Refining an antibody against a DUF2789 domain-containing protein

The most distinctive residue on this site is a tryptophan, the only one there, set in a helix of a DUF2789 domain-containing protein from Pseudomonadota. Around it lie a second helix with polar and small residues, a loop rich in asparagine and aspartate, and a patch where an arginine and a phenylalanine sit close together. The binder is an antibody Fv, with one heavy and one light chain. Everything here is computed, not measured: the structures and the outcomes alike are a model's predictions of binding.

Target sequence: MDTTPHSMETLFAQLGLPNDLPSIERFIATCGHLDNGLPLHEARFWTPAQAAFLRDAVTQDADWAETVDALNTRLHARPRTA

Starting design: VH: EVQLQQSGPVLVKPGASVKISCKASGYTFTSQNMHWVRQSNGKSLEWIGRIFPETDNTSYKHNFKDKASLTVDKSSSTAYMELHSLTSEDSAVYYCARNNLDYWGQGTTLTVSS VL: QAVVTQESALTTSPGETVTLTCRSSTGIMDPITGANWVQEKPDHLFTGLIAGTESRVPGVPARFSGSLIGDKAALTITGAQTEDEAIYFCALQSGDGAVFGGGTKLTVL

Backbone model:
Amino acid sequence: MDTTPHSMETLFAQLGLPNDLPSIERFIATCGHLDNGLPLHEARFWTPAQAAFLRDAVTQDADWAETVDALNTRLHARPRTA
Amino acid sequence: EVQLQQSGPVLVKPGASVKISCKASGYTFTSQNMHWVRQSNGKSLEWIGRIFPETDNTSYKHNFKDKASLTVDKSSSTAYMELHSLTSEDSAVYYCARNNLDYWGQGTTLTVSS
Amino acid sequence: QAVVTQESALTTSPGETVTLTCRSSTGIMDPITGANWVQEKPDHLFTGLIAGTESRVPGVPARFSGSLIGDKAALTITGAQTEDEAIYFCALQSGDGAVFGGGTKLTVL
């Protein structure tokens, strides 16, 4: 059985970003609220290399697809009113 | 306890290549980037690059793309940096550091002398 | 690539609060960039203090904290100790890699 655990921490490591939990939450809170219909990899804050990885991960790499979909969901989520 | 143990000091002549090792323990090696940094005689720190051991994904500062090659051996939890075509300007102390630069190796002194 | 600027030297006294700052030449710290703070003590002993702008590395004394103040990353030492005399580097980490500041020499007298 191939065990390749992917998580938000390992995804952010793959993207070259700070991957401690508070940094991940700050990223999502600040860069989230993507318009419906905007593909994750087309968000303007990615580097070209990050965008290419995210695009390819969903279509070409089943091991990353679930984690990338979770990030996509988090970044498209709308905040609750305070 | 997270530890990063680097290989010992190296003295070489200009034009040589060297390979510096960084053996990791105390955490899941494949789950964190390993960064490489050097400190030159002027005490400045320069980021060289990083490797993500799970995927072998690498990223290099532009001026190091032809100077450094980063690899890992997952079975020994060891990261390697090979430095190519060395000149006296490459003399420095070289460090490995775990992602977010939270844990550092003890440093490897490289001396390039004619 | 951005130049990262830190104070070259600061002096404080035991028990006082001191704040070191770290600024990118390209302007405001953005949320995709993390500031890592690293301490260098004599004989090239490097220790991470703060990861990702605010997260204290396990085992680091609680007197060290990281934050954003305006357009700068900040390392605050609340109640400085004589053992805190060191050089402190800021590294700004993003998807393009990391850039180090020139370091701040902190003297505690």

Residues are numbered sequentially along each chain as shown, not by an antibody scheme. The tryptophan is W64 of the target. In the starting design heavy F52 and heavy T55 both lie against it, and F52 also covers the target's T10, A13 and Q14. Heavy Q32, N99 and N100 hydrogen-bond to the loop at N19 and D20, while the light chain covers L17, S23, R26, F27 and T30. Each mutant below is built on the working design, which is replaced only when a mutant is predicted to bind better.

The first mutation is heavy N33H, in CDR-H1. N33 rests on the target's A13 and its side chain hydrogen-bonds to the A13 backbone. Compared with the working design, the N33H mutant is predicted to reduce affinity for the target by a large margin, so the working design stands. The model finds no pose it trusts, so no new contacts can be read. Histidine is bulkier than asparagine, and probably fits poorly against this helix.

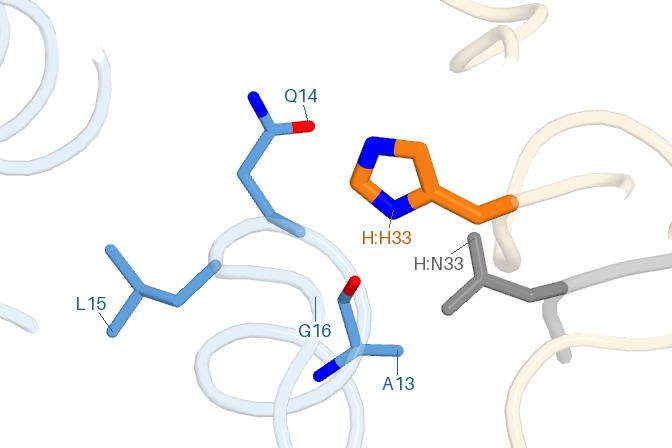
Close-up of heavy N33H, with the old side chain in gray, the new one in orange and the target's A13, Q14, L15 and G16 in blue. Throughout, dashed lines are the polar contacts of just the one model drawn; the text follows the consensus of the predictions, so the two can differ.

The same position next takes isoleucine, heavy N33I, which exchanges the polar amide for a branched hydrocarbon. The model's verdict on this mutant is detrimental: predicted binding is worse, and N33 is kept. I33 lies against the target's A13, Q14 and G16, and a hydrogen bond to A13 persists only from backbone to backbone. Heavy Q32 loses its bond to N19, F52 its contact with T10, and T55 its packing on Q14. The extra greasy contact apparently does not repay the lost side-chain hydrogen bond.

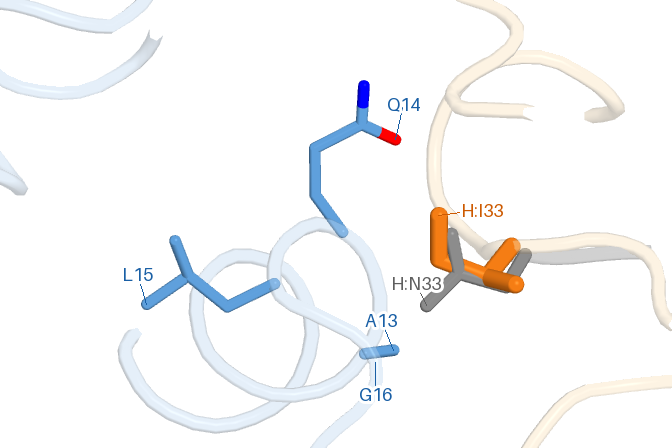
Close-up of heavy N33I beside the target's A13, Q14, L15 and G16.

Two light-chain mutations come together: T33Q in CDR-L1 and G95D in CDR-L3. T33 only grazes the target's R26, and G95 lightly touches L15, G16, L17, T47 and Q50. Under T33Q and G95D, the interface is predicted to become neither stronger nor weaker, and the working design is unchanged. Q33 finds no lasting partner and D95 only skims T47. Light Q93 leaves P18, and the bond to N19 passes from heavy Q32 to the backbone of heavy S31. Little was held at either position, which may be why little changes.

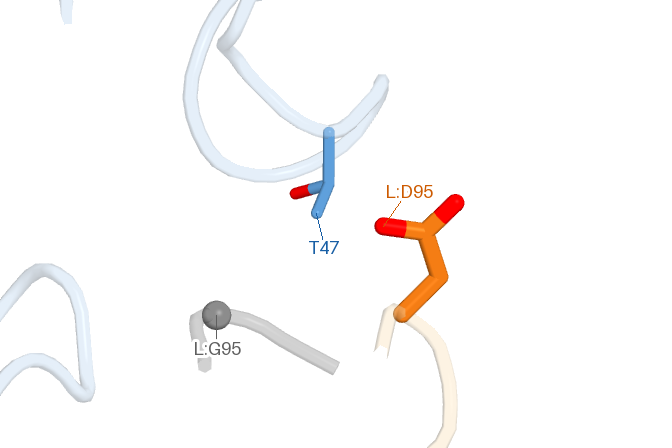
Close-up of light G95D beside the target's T47.

Light G95 is then changed alone, to glutamine. The mutation G95Q puts a long polar side chain where glycine has none. Here is the takeaway for G95Q: binding is predicted to deteriorate, and glycine stays. Q95 does reach the target, resting on T47 and Q50, so the contacts alone do not explain the loss. The larger side chain may cost more in fit than it earns.

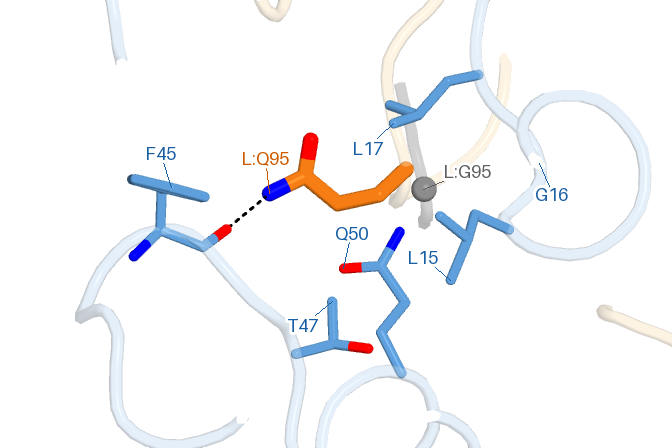
Close-up of light G95Q beside the target's L15, G16, L17, F45, T47 and Q50.

Next door in CDR-L3 is light D96, which has only a slight contact with the target's T47. The mutation D96F replaces a small acid with a large aromatic ring. The D96F mutant is predicted to reduce affinity for the target severely, and it is set aside. The model offers no reliable pose. A likely reason is size: a phenylalanine may not fit where the aspartate sat.

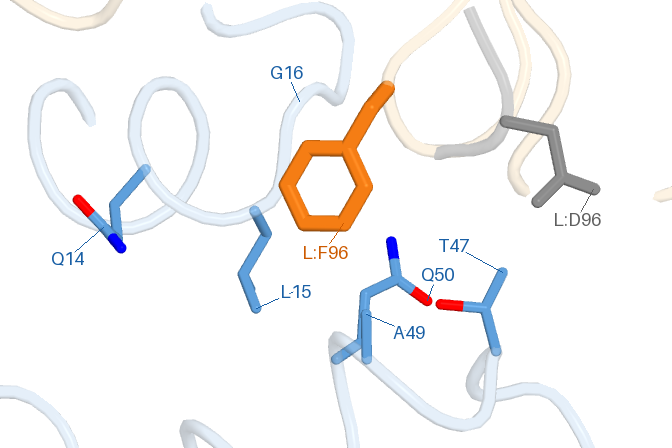
Close-up of light D96F beside the target's Q14, L15, G16, T47, A49 and Q50.

In CDR-L2, light G52Y and light E54Q are made together. The backbone of G52 hydrogen-bonds to the target's S23 and R26, while E54 has a marginal contact with R26. Scored as a pair, these mutations draw a predicted verdict of inconsequential, and neither is carried forward. Y52 now lies against S23 and Q54 touches nothing steadily. Heavy S31 again takes over the bond to N19 from Q32, and heavy F52 loses W64. The tyrosine's new contact may roughly offset the lost backbone bonds, but the pair cannot be separated.

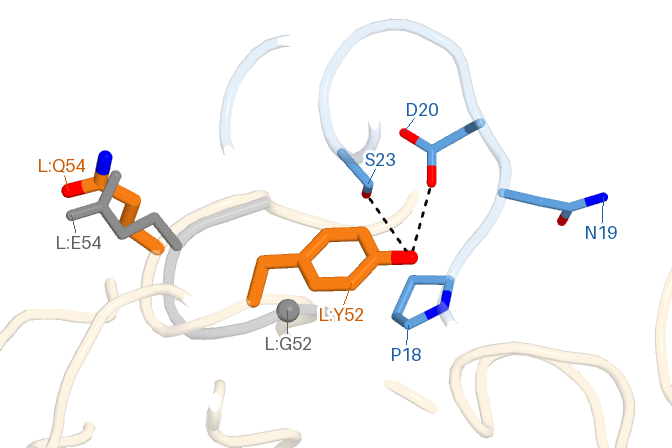
Close-up of light G52Y and light E54Q beside the target's P18, N19, D20 and S23.

The next mutant changes two neighbors in CDR-H3, heavy N99Y and heavy N100D. N99 hydrogen-bonds to the target's N19; N100 bonds to D20 and packs against P18. Under N99Y and N100D, the interface is predicted to become much weaker, and both asparagines remain. No dependable pose emerges. Placing an aspartate near the target's own D20 would set like charges against each other, though the tyrosine may be equally to blame.

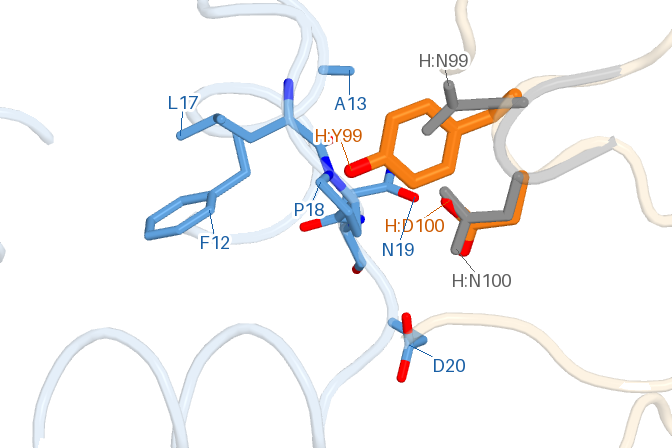
Close-up of heavy N99Y and heavy N100D beside the target's F12, A13, L17, P18, N19 and D20.

Heavy F52I and light I32T are then tried together. F52, in CDR-H2, covers the target's T10, A13, Q14 and W64; I32, in CDR-L1, sits against L17, F27 and F45. The takeaway for F52I with I32T is that predicted binding deteriorates badly, so the working design keeps both original residues. The model cannot settle on a pose. Both mutations shrink a hydrophobic side chain, one of them aromatic, which probably leaves each surface less well covered; which matters more is not shown.

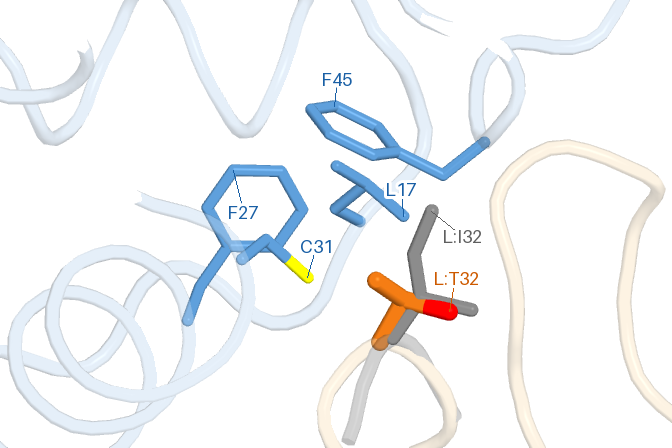
Close-up of light I32T beside the target's L17, F27, C31 and F45.

Heavy N33 returns with lysine, N33K, a long charged chain in place of the amide that holds the A13 backbone. The N33K mutant, set against the working design, is predicted to reduce affinity for the target greatly, and it is dropped. Once more there is no trustworthy pose to examine. Lysine can hydrogen-bond, so the trouble more likely lies in its length and charge.

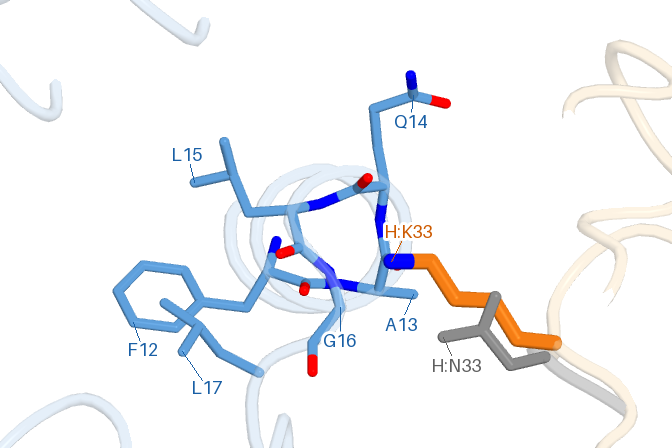
Close-up of heavy N33K beside the target's F12, A13, Q14, L15, G16 and L17.

Heavy R50, at the start of CDR-H2, packs against the target's G16. The mutation R50T cuts this long, positively charged side chain down to a short one. The computed verdict on R50T is strongly detrimental, and arginine stays. No pose is secure enough to read. Threonine is probably too short to cover the same ground.

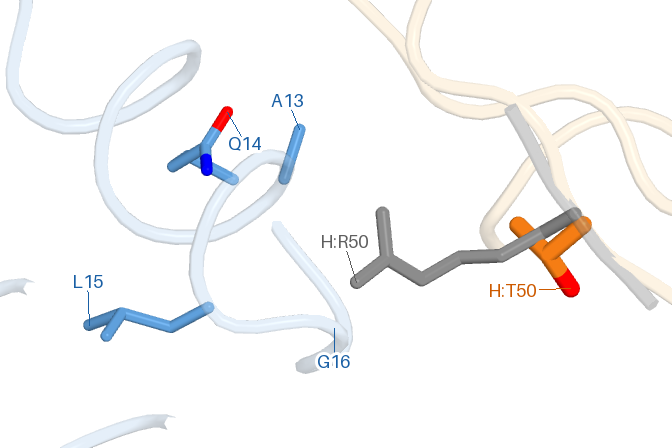
Close-up of heavy R50T beside the target's A13, Q14, L15 and G16.

Heavy N99L is paired with light S55G. N99 hydrogen-bonds to the target's N19, and S55, in CDR-L2, hydrogen-bonds to D20. Under N99L and S55G, the interface is expected to become far weaker, so neither mutation is kept. The predicted complex is not reliable enough to yield contacts. Both new side chains lack the polar group that made the old bond, a plausible cause, though the two effects cannot be told apart.

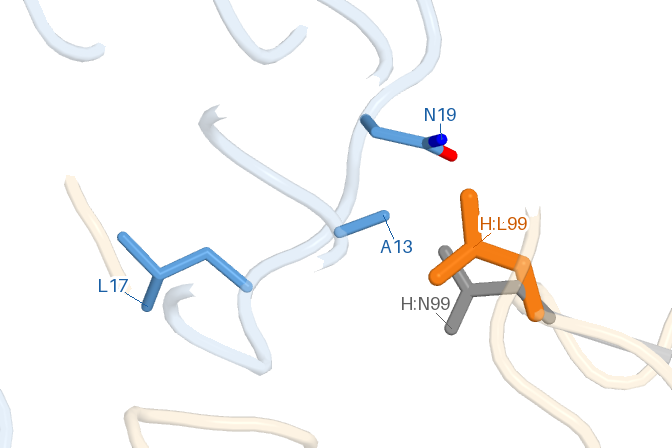
Close-up of heavy N99L beside the target's A13, L17 and N19.

Phenylalanine is tried at heavy 33, where asparagine rests on A13 and bonds to its backbone. Here is the takeaway for N33F: predicted binding deteriorates heavily, and the working design is again unchanged. The model has no firm pose for it. Phenylalanine is both larger than asparagine and unable to replace its side-chain hydrogen bond.

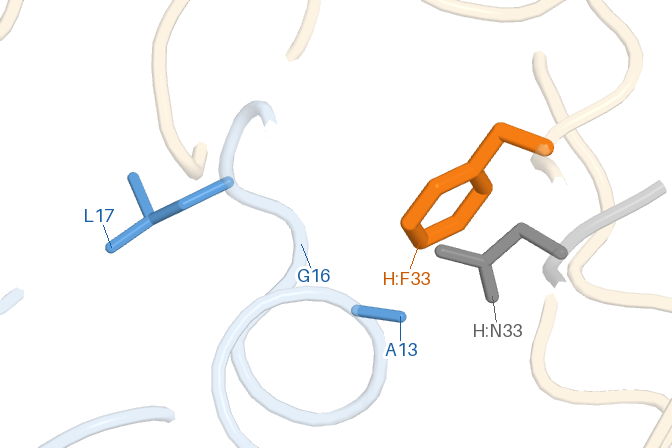
Close-up of heavy N33F beside the target's A13, G16 and L17.

Light G52 is revisited with a smaller change, G52S, which adds only a hydroxymethyl group. The glycine's backbone holds the target's S23 and R26. Compared with the working design, the G52S mutant is predicted to enhance affinity for the target, and it becomes the new working design. In its pose S52 makes only faint contact with S23 and R26, the bond to N19 moves from heavy Q32 to the backbone of S31, and heavy F52 loses W64. These contacts do not account for the gain; a small polar side chain at least suits polar surroundings.

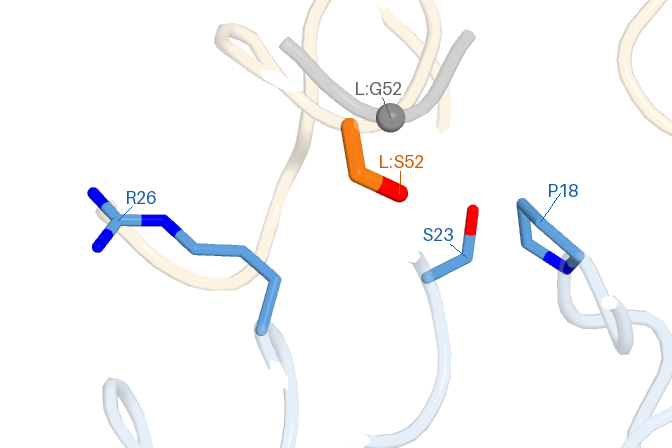
Close-up of light G52S beside the target's P18, S23 and R26.

With S52 in place, heavy R50 is changed to tyrosine. In this working design R50 packs against the target's G16 and its side chain hydrogen-bonds to the A13 backbone. The R50Y mutant earns a predicted verdict of detrimental, and R50 remains. Y50 still covers G16 but loses the bond to A13, while heavy N57 gains one to the backbone of Q14. The lost bond is the likeliest cost.

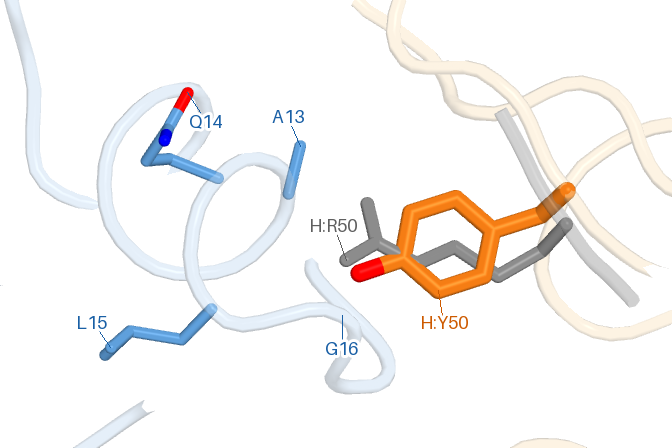
Close-up of heavy R50Y beside the target's A13, Q14, L15 and G16.

Two light-chain mutations follow, P31L in CDR-L1 and T53H in CDR-L2. P31 lies against the target's T30; T53 has no steady partner in the working design. Under P31L and T53H, the interface is predicted to become stronger, and both are carried forward. L31 gives up T30, but H53 settles on R26, and light Q93 gains packing on L17 and a hydrogen bond to the backbone of G16. The histidine's broader surface may help at R26, though the pair was never split.

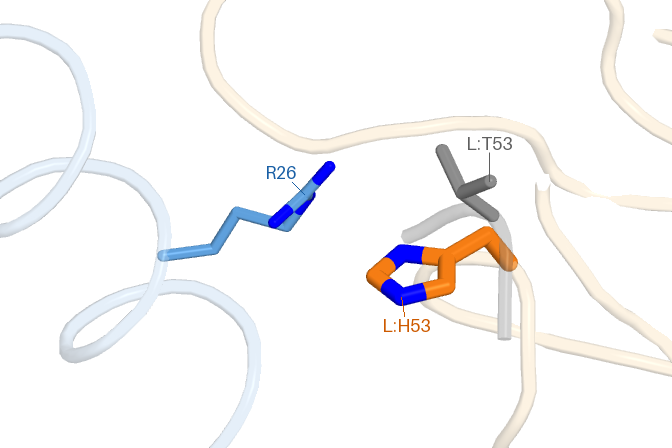
Close-up of light T53H beside the target's R26.

Heavy E54, in CDR-H2, comes only lightly near the target's H6 and T10. The mutation E54H replaces its negative charge with a polar ring. The takeaway for E54H is that predicted binding improves, and the mutant becomes the working design. H54 hydrogen-bonds to D2 and H6 and packs on D2, T4 and H6. Heavy T30 also reaches D2 and T4, and Q32 regains N19, while light Q93 loses L17 and light D96 loses G16. Removing an acid close to the target's acidic D2 is a reasonable explanation.

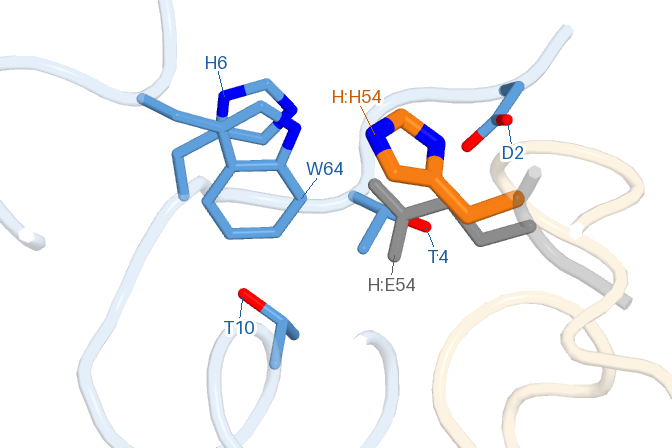
Close-up of heavy E54H beside the target's D2, T4, H6, T10 and W64.

One position along is heavy T55, which packs on the target's Q14 and hydrogen-bonds to it. The mutation T55I keeps a similar branched shape but removes the hydroxyl. The T55I mutant is predicted to reduce affinity for the target drastically, and threonine is retained. I55 only brushes Q14, and light S52 loses D20. New bonds elsewhere, from heavy N99 to the backbone of L17 and from light E54 to R26, do not make up the difference. The missing hydroxyl is the probable cause.

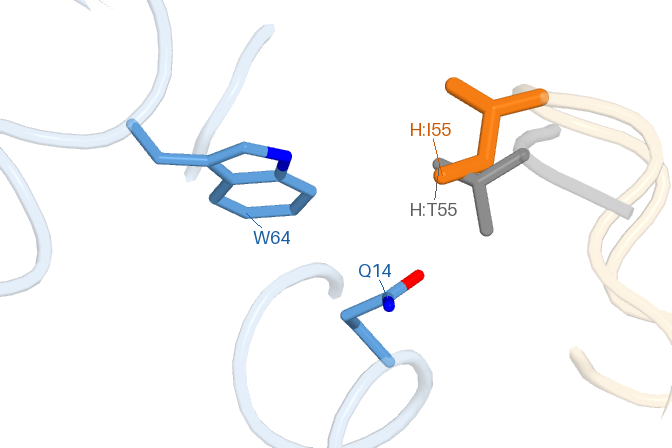
Close-up of heavy T55I beside the target's Q14 and W64.

The last mutant combines heavy F52T with light S52T. F52 covers the target's T10, A13 and Q14; S52 hydrogen-bonds to D20 and S23. The model's verdict on the pair is severely detrimental, and neither is adopted. T52 of the heavy chain keeps only A13, while T52 of the light chain holds S23 and packs on R26 but loses D20. Heavy Q32 also lets go of N19, and heavy T55 no longer packs on Q14. Loss of the aromatic surface is a likely contributor, but the light-chain change cannot be cleared.

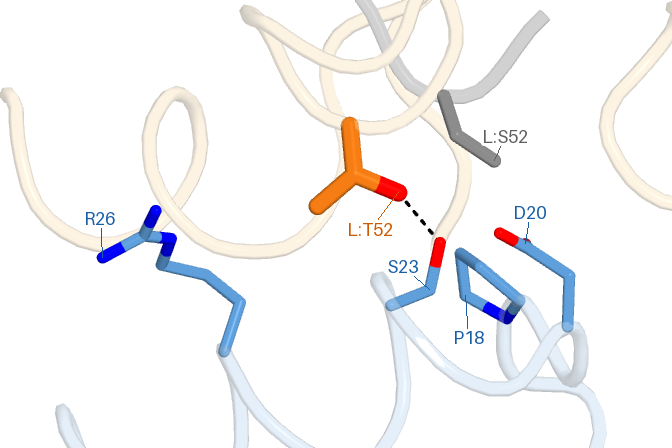
Close-up of light S52T beside the target's P18, D20, S23 and R26.

The best design overall is therefore the E54H mutant, which carries heavy E54H with light P31L, G52S and T53H. It is predicted to bind far better than the starting design, and its modelled interface is a confident one.

Final design: VH: EVQLQQSGPVLVKPGASVKISCKASGYTFTSQNMHWVRQSNGKSLEWIGRIFPHTDNTSYKHNFKDKASLTVDKSSSTAYMELHSLTSEDSAVYYCARNNLDYWGQGTTLTVSS VL: QAVVTQESALTTSPGETVTLTCRSSTGIMDLITGANWVQEKPDHLFTGLIASHESRVPGVPARFSGSLIGDKAALTITGAQTEDEAIYFCALQSGDGAVFGGGTKLTVL

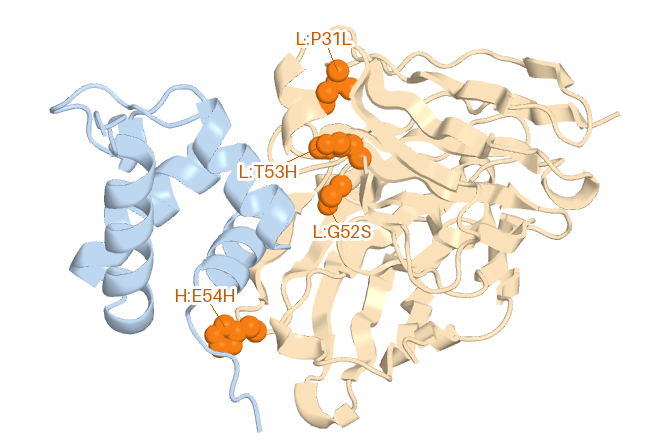
The whole final complex, with the target in pale blue, the binder in pale orange and the side chains that differ from the start as orange spheres.

What this target wants, on these predictions, is a heavy chain that meets its helices with precise, mostly polar contacts around one aromatic residue. Position 33 favors asparagine, which is compact and able to hold the A13 backbone; histidine, isoleucine, lysine and phenylalanine all fare worse. Position 50 favors arginine over threonine or tyrosine. Position 55 needs threonine's hydroxyl for Q14, since isoleucine fails there. Position 52 appears to need phenylalanine over T10, A13 and Q14, although both replacements came with a light-chain change. Position 54 favors histidine over glutamate beside D2 and H6, and heavy K74 adds a salt bridge to D2 in the final model.

At the N19 and D20 loop, the predictions favor keeping heavy N99 and N100, with the caution that neither was changed alone. On the light chain, serine at 52 is favored over glycine; tyrosine and threonine there were tried only in company. Histidine at 53 looks useful against R26, but its gain is shared with P31L. Glycine at 95 is preferred to glutamine, and a bulky aromatic at 96 is best avoided. In general, the predictions disfavor large side chains in tight places, greasy replacements for residues that hydrogen-bond, and added negative charge near the target's aspartates, the last resting on less direct evidence.